Side-chain swaps in a minibinder against a Cellvibrio DnaT domain protein

The target was a DnaT DNA-binding domain-containing protein from Cellvibrio.

Target sequence: MKNVIPNDWQPQDATVQLLAQNGISREFTLNQVLEFRVYWSERGIRHHAWNSKFMKHVMHEWRRHEVEIAKGQSMHIMYSAWQPLQRAFDILAREGISHQFAQDQLPEFILYWMDRGDISNIWNSRFIQHVRYKVQNQQSASTKTSSMREQLTDRSWATTGGSNGIPKL

Starting binder sequence: SRRDEQMAVLEAAVSAADELGDPMLPVVAATNRAFVRWSRRSSGPLTEEVLEAFVREGAANEPDKGLAEEFVRLAVEAYREQVRRNQ

Predicted complex (target, then binder):
């Protein structure tokens, strides 16, 4: 059903999430709502797809915003189609980590960082550290059955051992 | 770049939903997921034929087959327009 945009219109949460999966932060998206409502309210246009129209508006504004970010740095937030450079896989291969194993870690890495919304220009370095952590954690879980500690929630820092990859007690 | 390609796919699908209605937003999300899966297994560039495949996959579960075909048509046309603008 077509309607004029409500004065208190807000995007559906699913719309905001889809934009975030495509590298447009929730903060940026929500900051567009006021201007979007004012623009369409003043025109009096009746429409039936306000969430889709809002997504088009946000993507347009984001492209302009990206130009300004690019002037400063090649920084960006994580997005669902992000791919590590081949060099990242080569570095891991020199450490004995297969391409397939590293590739398998990518979905979790992307999801974690998309949820956080950090802006970074070192995503490949973060990916390498993530894969190293997973190898070390996997080796610890398979070779040691000791402490049932729940200290996993914040194990985001770099390599813990670096020697033979087995953490000390 | 894959980022530019991801945005192009999203823009095409969203343009179709803008015409057909917000009930098509799950189809847009499914189209995005199809692109992401393809991008992980392929080194080739986005093309119109590849985009059409994503959009058809995204619309595959739409019970209204006429609506699904209209979504595909509109999304492909939106992508063609993007390509024309970029020359």
């Amino acid at each position: 059903m077509k309607n004029v945009i409500p004065n208190d219109w807000q995007p559906q949460d699913a719309t905001v999430q889809l934009l975030a999966q495509n590298g447009i932060s929730r903060e940026f998206t929500l900051n567009q709502v006021l201007e979007f409502r004012v623009y369409w309210s003043e025109r009096g246009i009746r429409h039936h797809a306000w969430n889709s129209k809002f997504m088009k508006h946000v993507m347009h504004e984001w492209r302009r915003h990206e130009v300004e970010i690019a002037k400063g740095q090649s920084m960006h937030i994580m997005y669902s189609a992000w791919q590590p450079l081949q060099r990242a896989f080569d570095i891991l291969a020199r450490e004995g980590i297969s391409h397939q194993f590293a590739q398998d870690q990518l979905p979790e890495f992307i999801l974690y960082w998309m949820d956080r919304g950090d802006i970074s220009n070192i995503w490949n370095s973060r990916f390498i550290q993530h894969v190293r952590y997973k190898v070390q954690n996997q080796q610890s879980a398979s070779t040691k059955t000791s402490s049932m500690r729940e200290q996993l929630t914040d194990r985001s820092w770099a390599t813990t051992g670096g020697s033979n990859g087995i953490p000390k007690l | 770049s894959r980022r530019d390609e991801q945005m192009a796919v999203l823009e095409a699908a969203v343009s179709a939903a803008d015409e057909l209605g917000d009930p098509m937003l799950p189809v847009v999300a499914a189209t995005n997921r199809a692109f992401v899966r393809w991008s992980r297994r392929s080194s080739g560039p986005l093309t119109e034929e590849v985009l059409e495949a994503f959009v058809r996959e995204g619309a595959a579960n739409e019970p209204d087959k006429g609506l699904a075909e209209e979504f595909v048509r509109l999304a492909v046309e939106a992508y063609r327009e993007q390509v024309r603008r970029n020359q």

All structures and outcomes were computed, so the verdicts describe predicted interface quality, untested by experiment.

The first candidate carried p.Arg3Met and p.Ala17Ser in the binder's first helix, and was expected to help. Arg3 had formed a salt bridge with target Glu66 and rested against target Tyr79, whereas methionine only grazed target Asn22. Ser17 turned a faint contact with target Ser52 into a hydrogen bond. That hydroxyl was a plausible source of the gain, although neither swap was tested alone. Both entered the baseline, the best design so far.

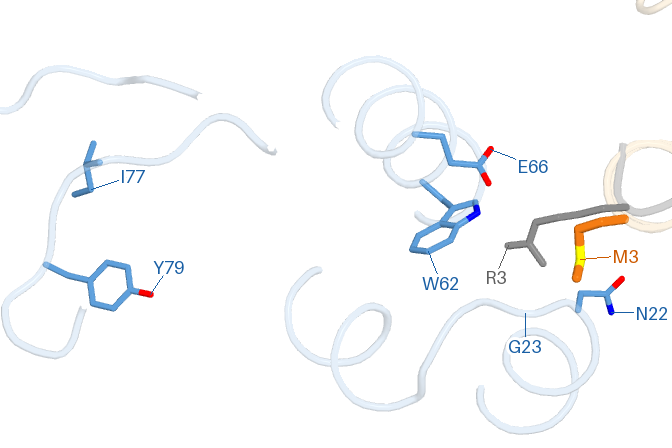
The p.Arg3Met swap near target Asn22, Glu66 and Tyr79, with the old side chain gray, the new one orange and target residues blue. Only one of the repeated predictions is pictured each time, with dashes for its possible hydrogen bonds; some don't hold up in repeat predictions, and the text doesn't count them.

Pairing p.Met7Gln with p.Ser17Ala was expected to hurt. Met7 had lain against target Asn22, Ile24 and Met59, and glutamine traded this largely nonpolar packing for a hydrogen bond to the Asn22 backbone. Alanine gave up the bond to target Ser52. Either loss could have mattered, and the baseline stood.

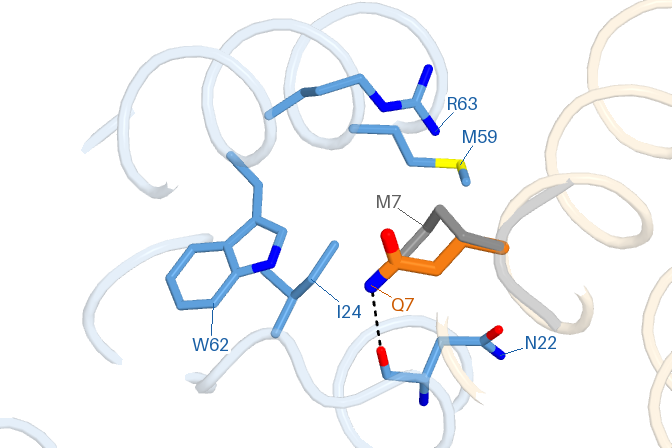
The p.Met7Gln swap near target Asn22, Ile24 and Met59, with the old binder laid onto the new pose.

The candidate with p.Met7Tyr and p.Ala29Leu was also expected to hurt. Tyr7 met target Met59 and Arg63 and hydrogen-bonded to the Met59 backbone, while Leu29 settled against target Leu18. However, position 7 left target Asn22 and Ile24, and binder Val14 slipped off target Met59, suggesting that the ring fitted less well than flexible methionine.

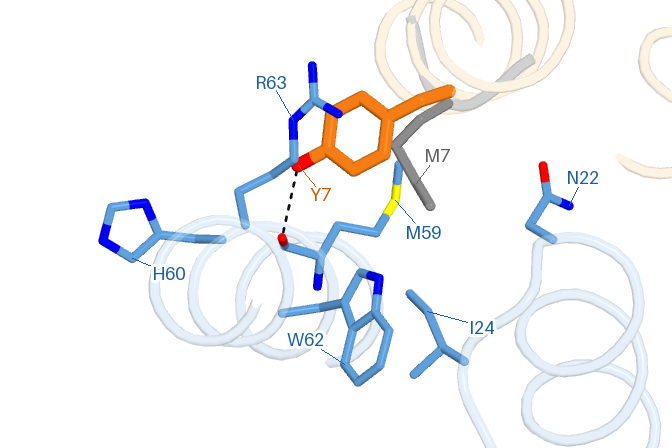
The p.Met7Tyr swap beside target Ile24, Met59 and Arg63.

Together, p.Glu11Arg and p.Leu25Pro were expected to hurt severely. No reliable complex was predicted, so the causes could only be inferred. Arginine put a positive charge where Glu11 had paired with target Arg63. Leu25 had only skimmed the target, but proline may have distorted the binder's second helix.

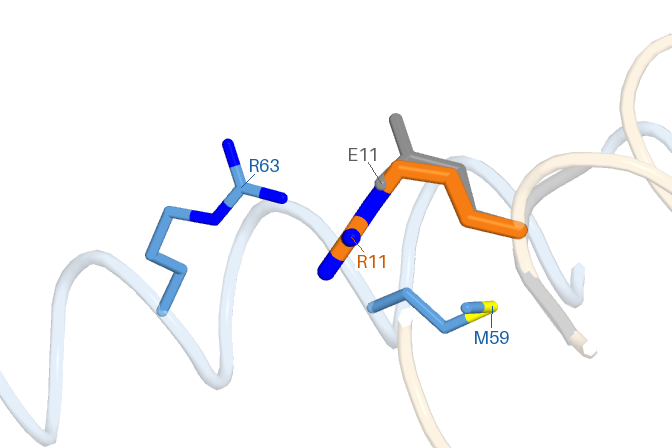
The p.Glu11Arg swap with target Met59 and Arg63.

Next came p.Val14Ile and p.Asp18Ser, which were expected to hurt greatly and left the binder's placement uncertain. Val14 had nestled among target Ser52, Met55, Lys56 and Met59, perhaps with no room for another carbon. Asp18 had hydrogen-bonded to target His47 and formed salt bridges with target Lys53 and Lys56, a charge pairing that serine could not supply.

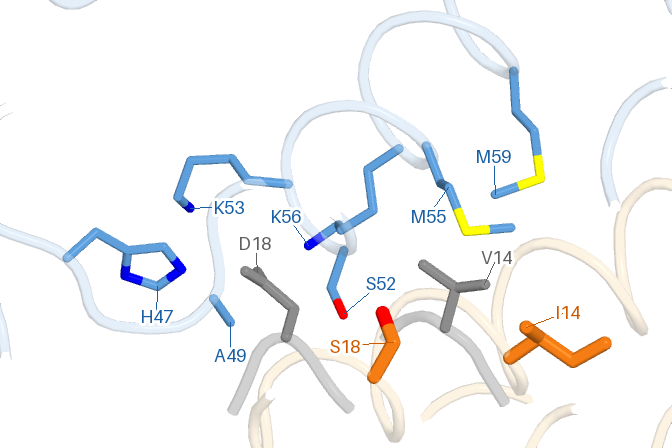
The p.Asp18Ser and p.Val14Ile swaps laid onto the earlier pose, near target His47, Lys53, Met55 and Lys56.

Combining p.Glu11Met with p.Ser17Glu was expected to hurt badly. Met11 lay against target Met59 and His60 without the salt bridge to target Arg63, and Glu17 touched target Ser52 without hydrogen-bonding to it. The binder's backbone bond to target His48 moved from Glu19 to Gly21, hinting that the longer Glu17 had shifted this end of the helix.

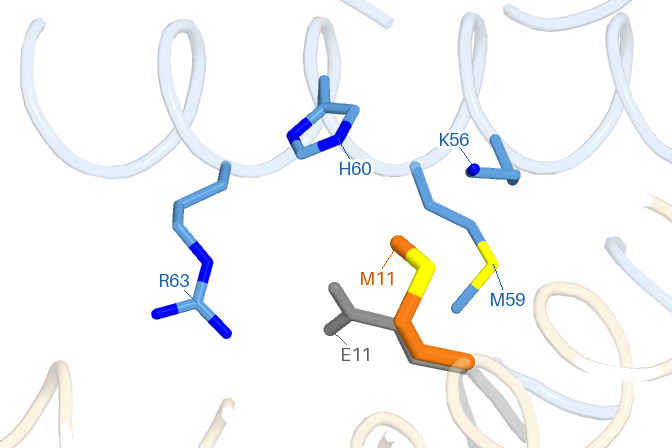
The p.Glu11Met swap among target Lys56, Met59, His60 and Arg63.

The swaps p.Glu11Gln and p.Asp18Lys were expected to hurt substantially, and yielded no dependable binding geometry. Both removed acids that had faced basic target residues, and Lys18 would probably have been repelled by target Lys53 and Lys56.

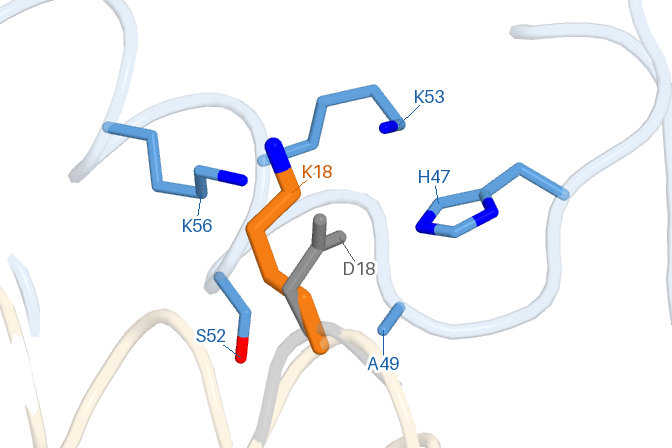
The p.Asp18Lys swap laid onto the earlier pose, facing target His47, Lys53 and Lys56.

A candidate bearing p.Leu20Phe and p.Asp22Ala was expected to hurt markedly. Asp22, in the binder's second helix, had hydrogen-bonded to the backbone and side chains of target Asn51 and Ser52. These lay near the start of a target helix, where exposed amide groups typically welcome a carboxylate. Alanine lost that network and merely brushed target His48. Phe20 found no lasting partner, but Leu20 had made little contact, so position 22 seemed the likelier cause.

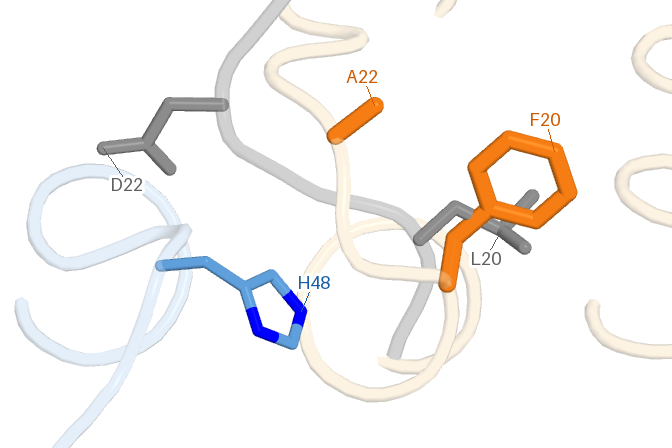
The p.Asp22Ala and p.Leu20Phe swaps near target His48, with the old binder laid onto the new pose.

Introducing p.Met3Phe with p.Gln6Asn was expected to hurt severely, and the binder could not be placed with confidence. Gln6 had hydrogen-bonded to target Asn22 and the backbone of target Gln21. Asparagine, one carbon shorter, may have fallen short of them, although the new ring at position 3 could also have interfered.

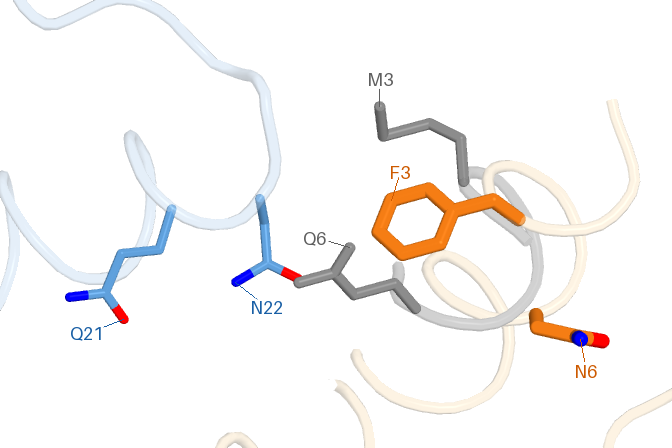
The p.Gln6Asn and p.Met3Phe swaps laid onto the earlier pose, beside target Gln21 and Asn22.

The pair p.Leu10Tyr and p.Leu25Tyr was likewise expected to hurt greatly, with no trustworthy model of the complex. Leu10 had sat among target Leu18, Asn22, Met55 and Met59, a mostly hydrophobic site that a large ring with a polar tip might have overfilled. Tyr25 could have added crowding where leucine had made only glancing contact.

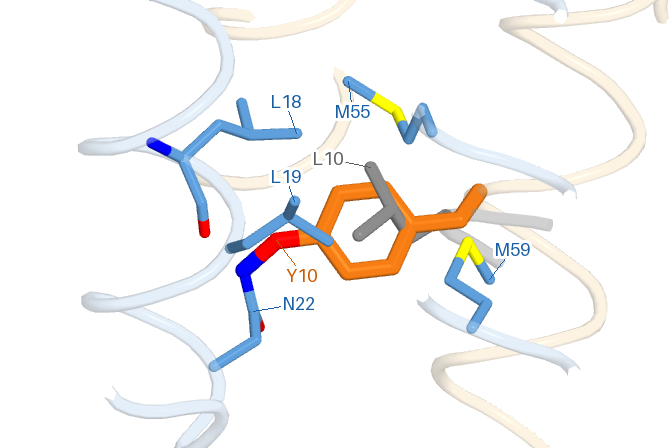
The p.Leu10Tyr swap among target Leu18, Asn22, Met55 and Met59.

The following candidate joined p.Glu11Tyr to p.Asn32His and was expected to help. Tyr11 gave up the salt bridge to target Arg63, but spread across target Lys56, Met59 and His60 and hydrogen-bonded to His60. His32 stayed against target Leu18 while losing the bond to target Asn22. Broader packing with a polar contact at position 11 may have outweighed these losses, though the swaps were not separated. Both were carried into the baseline.

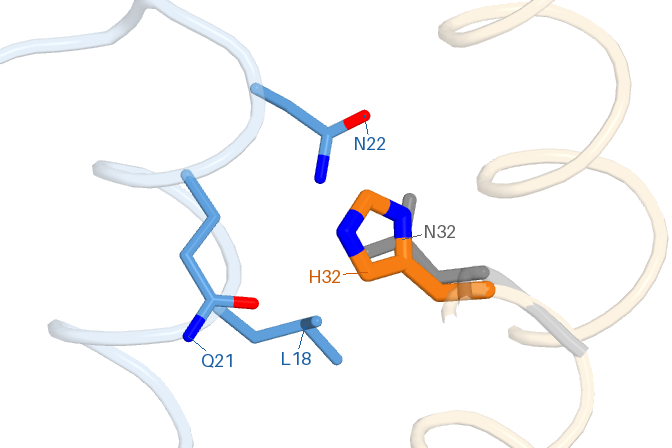
The p.Asn32His swap beside target Leu18, Gln21 and Asn22.

Against this baseline, p.Met7Leu with p.Arg33Glu was expected to make little difference. Leu7 reached target Asn22, Ile24, Met59 and Trp62 only lightly, while binder Leu10 gained contact with target Met55, possibly compensating. Neither residue at position 33 engaged the target consistently. The swaps were not retained.

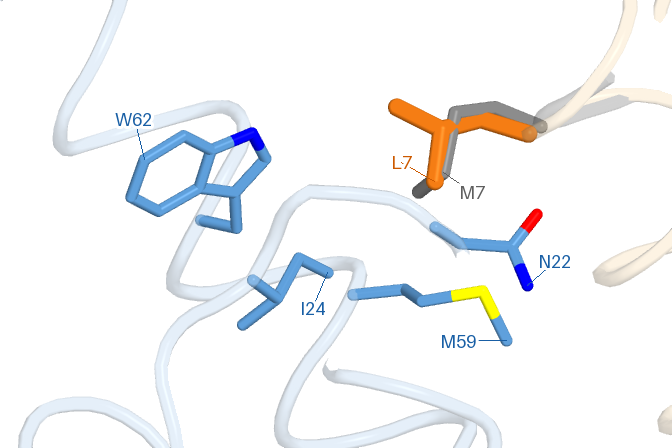
The p.Met7Leu swap near target Asn22, Ile24, Met59 and Trp62.

When p.Met7Leu came with p.Phe54Leu, the candidate was expected to hurt badly, and no convincing pose emerged. Since Leu7 had just been tolerated, suspicion fell on position 54 in the binder's third helix. Phe54 had no stable target contact to explain the result, but it may have supported the binder's own fold.

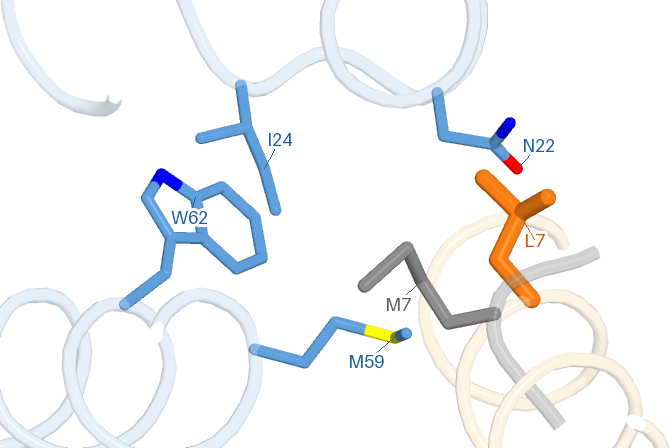
The p.Met7Leu swap laid onto the earlier pose, with target Asn22, Ile24, Met59 and Trp62.

The combination of p.Asp22Glu and p.Ala29Pro was expected to be roughly neutral. Glu22 lost the bonds to target Ser52, but still hydrogen-bonded to target Asn51 and gained bonds to the backbone of target His48 and Trp50. The longer acid thus appeared to build a comparable network. Pro29 leaned on target Leu18, with no evident net cost despite its place in a helix. The baseline was unchanged.

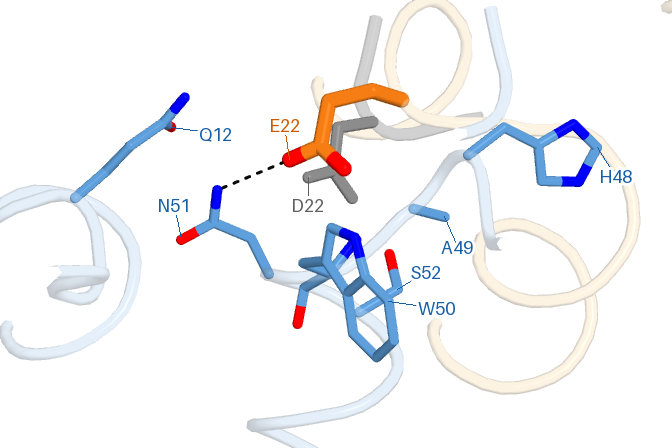
The p.Asp22Glu swap near target His48, Trp50, Asn51 and Ser52.

Making p.Asp18Trp alongside p.Asp22His was expected to hurt severely. Trp18 covered target Trp40, His47, Ala49, Trp50 and Lys53 but forfeited the salt bridges, and His22 lost the hydrogen bonds to target Asn51 and Ser52. Binder Leu10 also parted from target Leu18. Aromatic packing apparently could not replace the two acids.

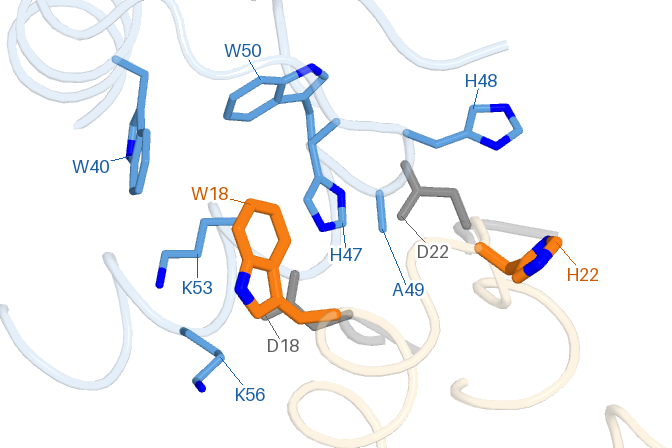
The p.Asp18Trp and p.Asp22His swaps among target Trp40, His47, His48, Trp50 and Lys53.

The best design overall carried p.Arg3Met, p.Glu11Tyr, p.Ala17Ser and p.Asn32His. Together these swaps were expected to help greatly relative to the start, and the interface was predicted with confidence.

Final binder sequence: SRMDEQMAVLYAAVSASDELGDPMLPVVAATHRAFVRWSRRSSGPLTEEVLEAFVREGAANEPDKGLAEEFVRLAVEAYREQVRRNQ

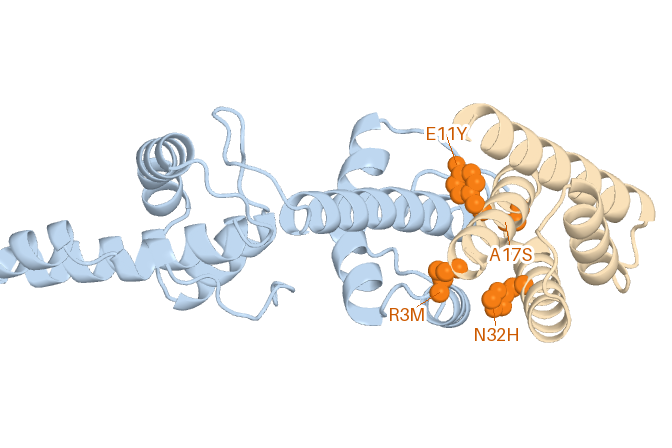
The final complex, with the target pale blue, the binder pale orange and side chains that differ from the start as orange spheres.

The predictions favored aliphatic side chains at binder positions 7, 10 and 14, with methionine, leucine and valine covering the target surface around Leu18, Ile24, Met55 and Met59. Beside this patch they favored acids: binder Asp18 facing target Lys53 and Lys56, and aspartate or glutamate at position 22 near target Asn51. The preferred design added hydrogen bonds from binder Gln6, Tyr11 and Ser17 to target Asn22, His60 and Ser52, respectively, and set binder His32 against target Leu18. Because the swaps came in pairs, individual effects remained inferences. With that caveat, the predictions argued against losing the acid at 18 or 22, placing tyrosine at 7 or 10, shortening Gln6, enlarging Val14 or Ser17, and trimming the binder's Phe54.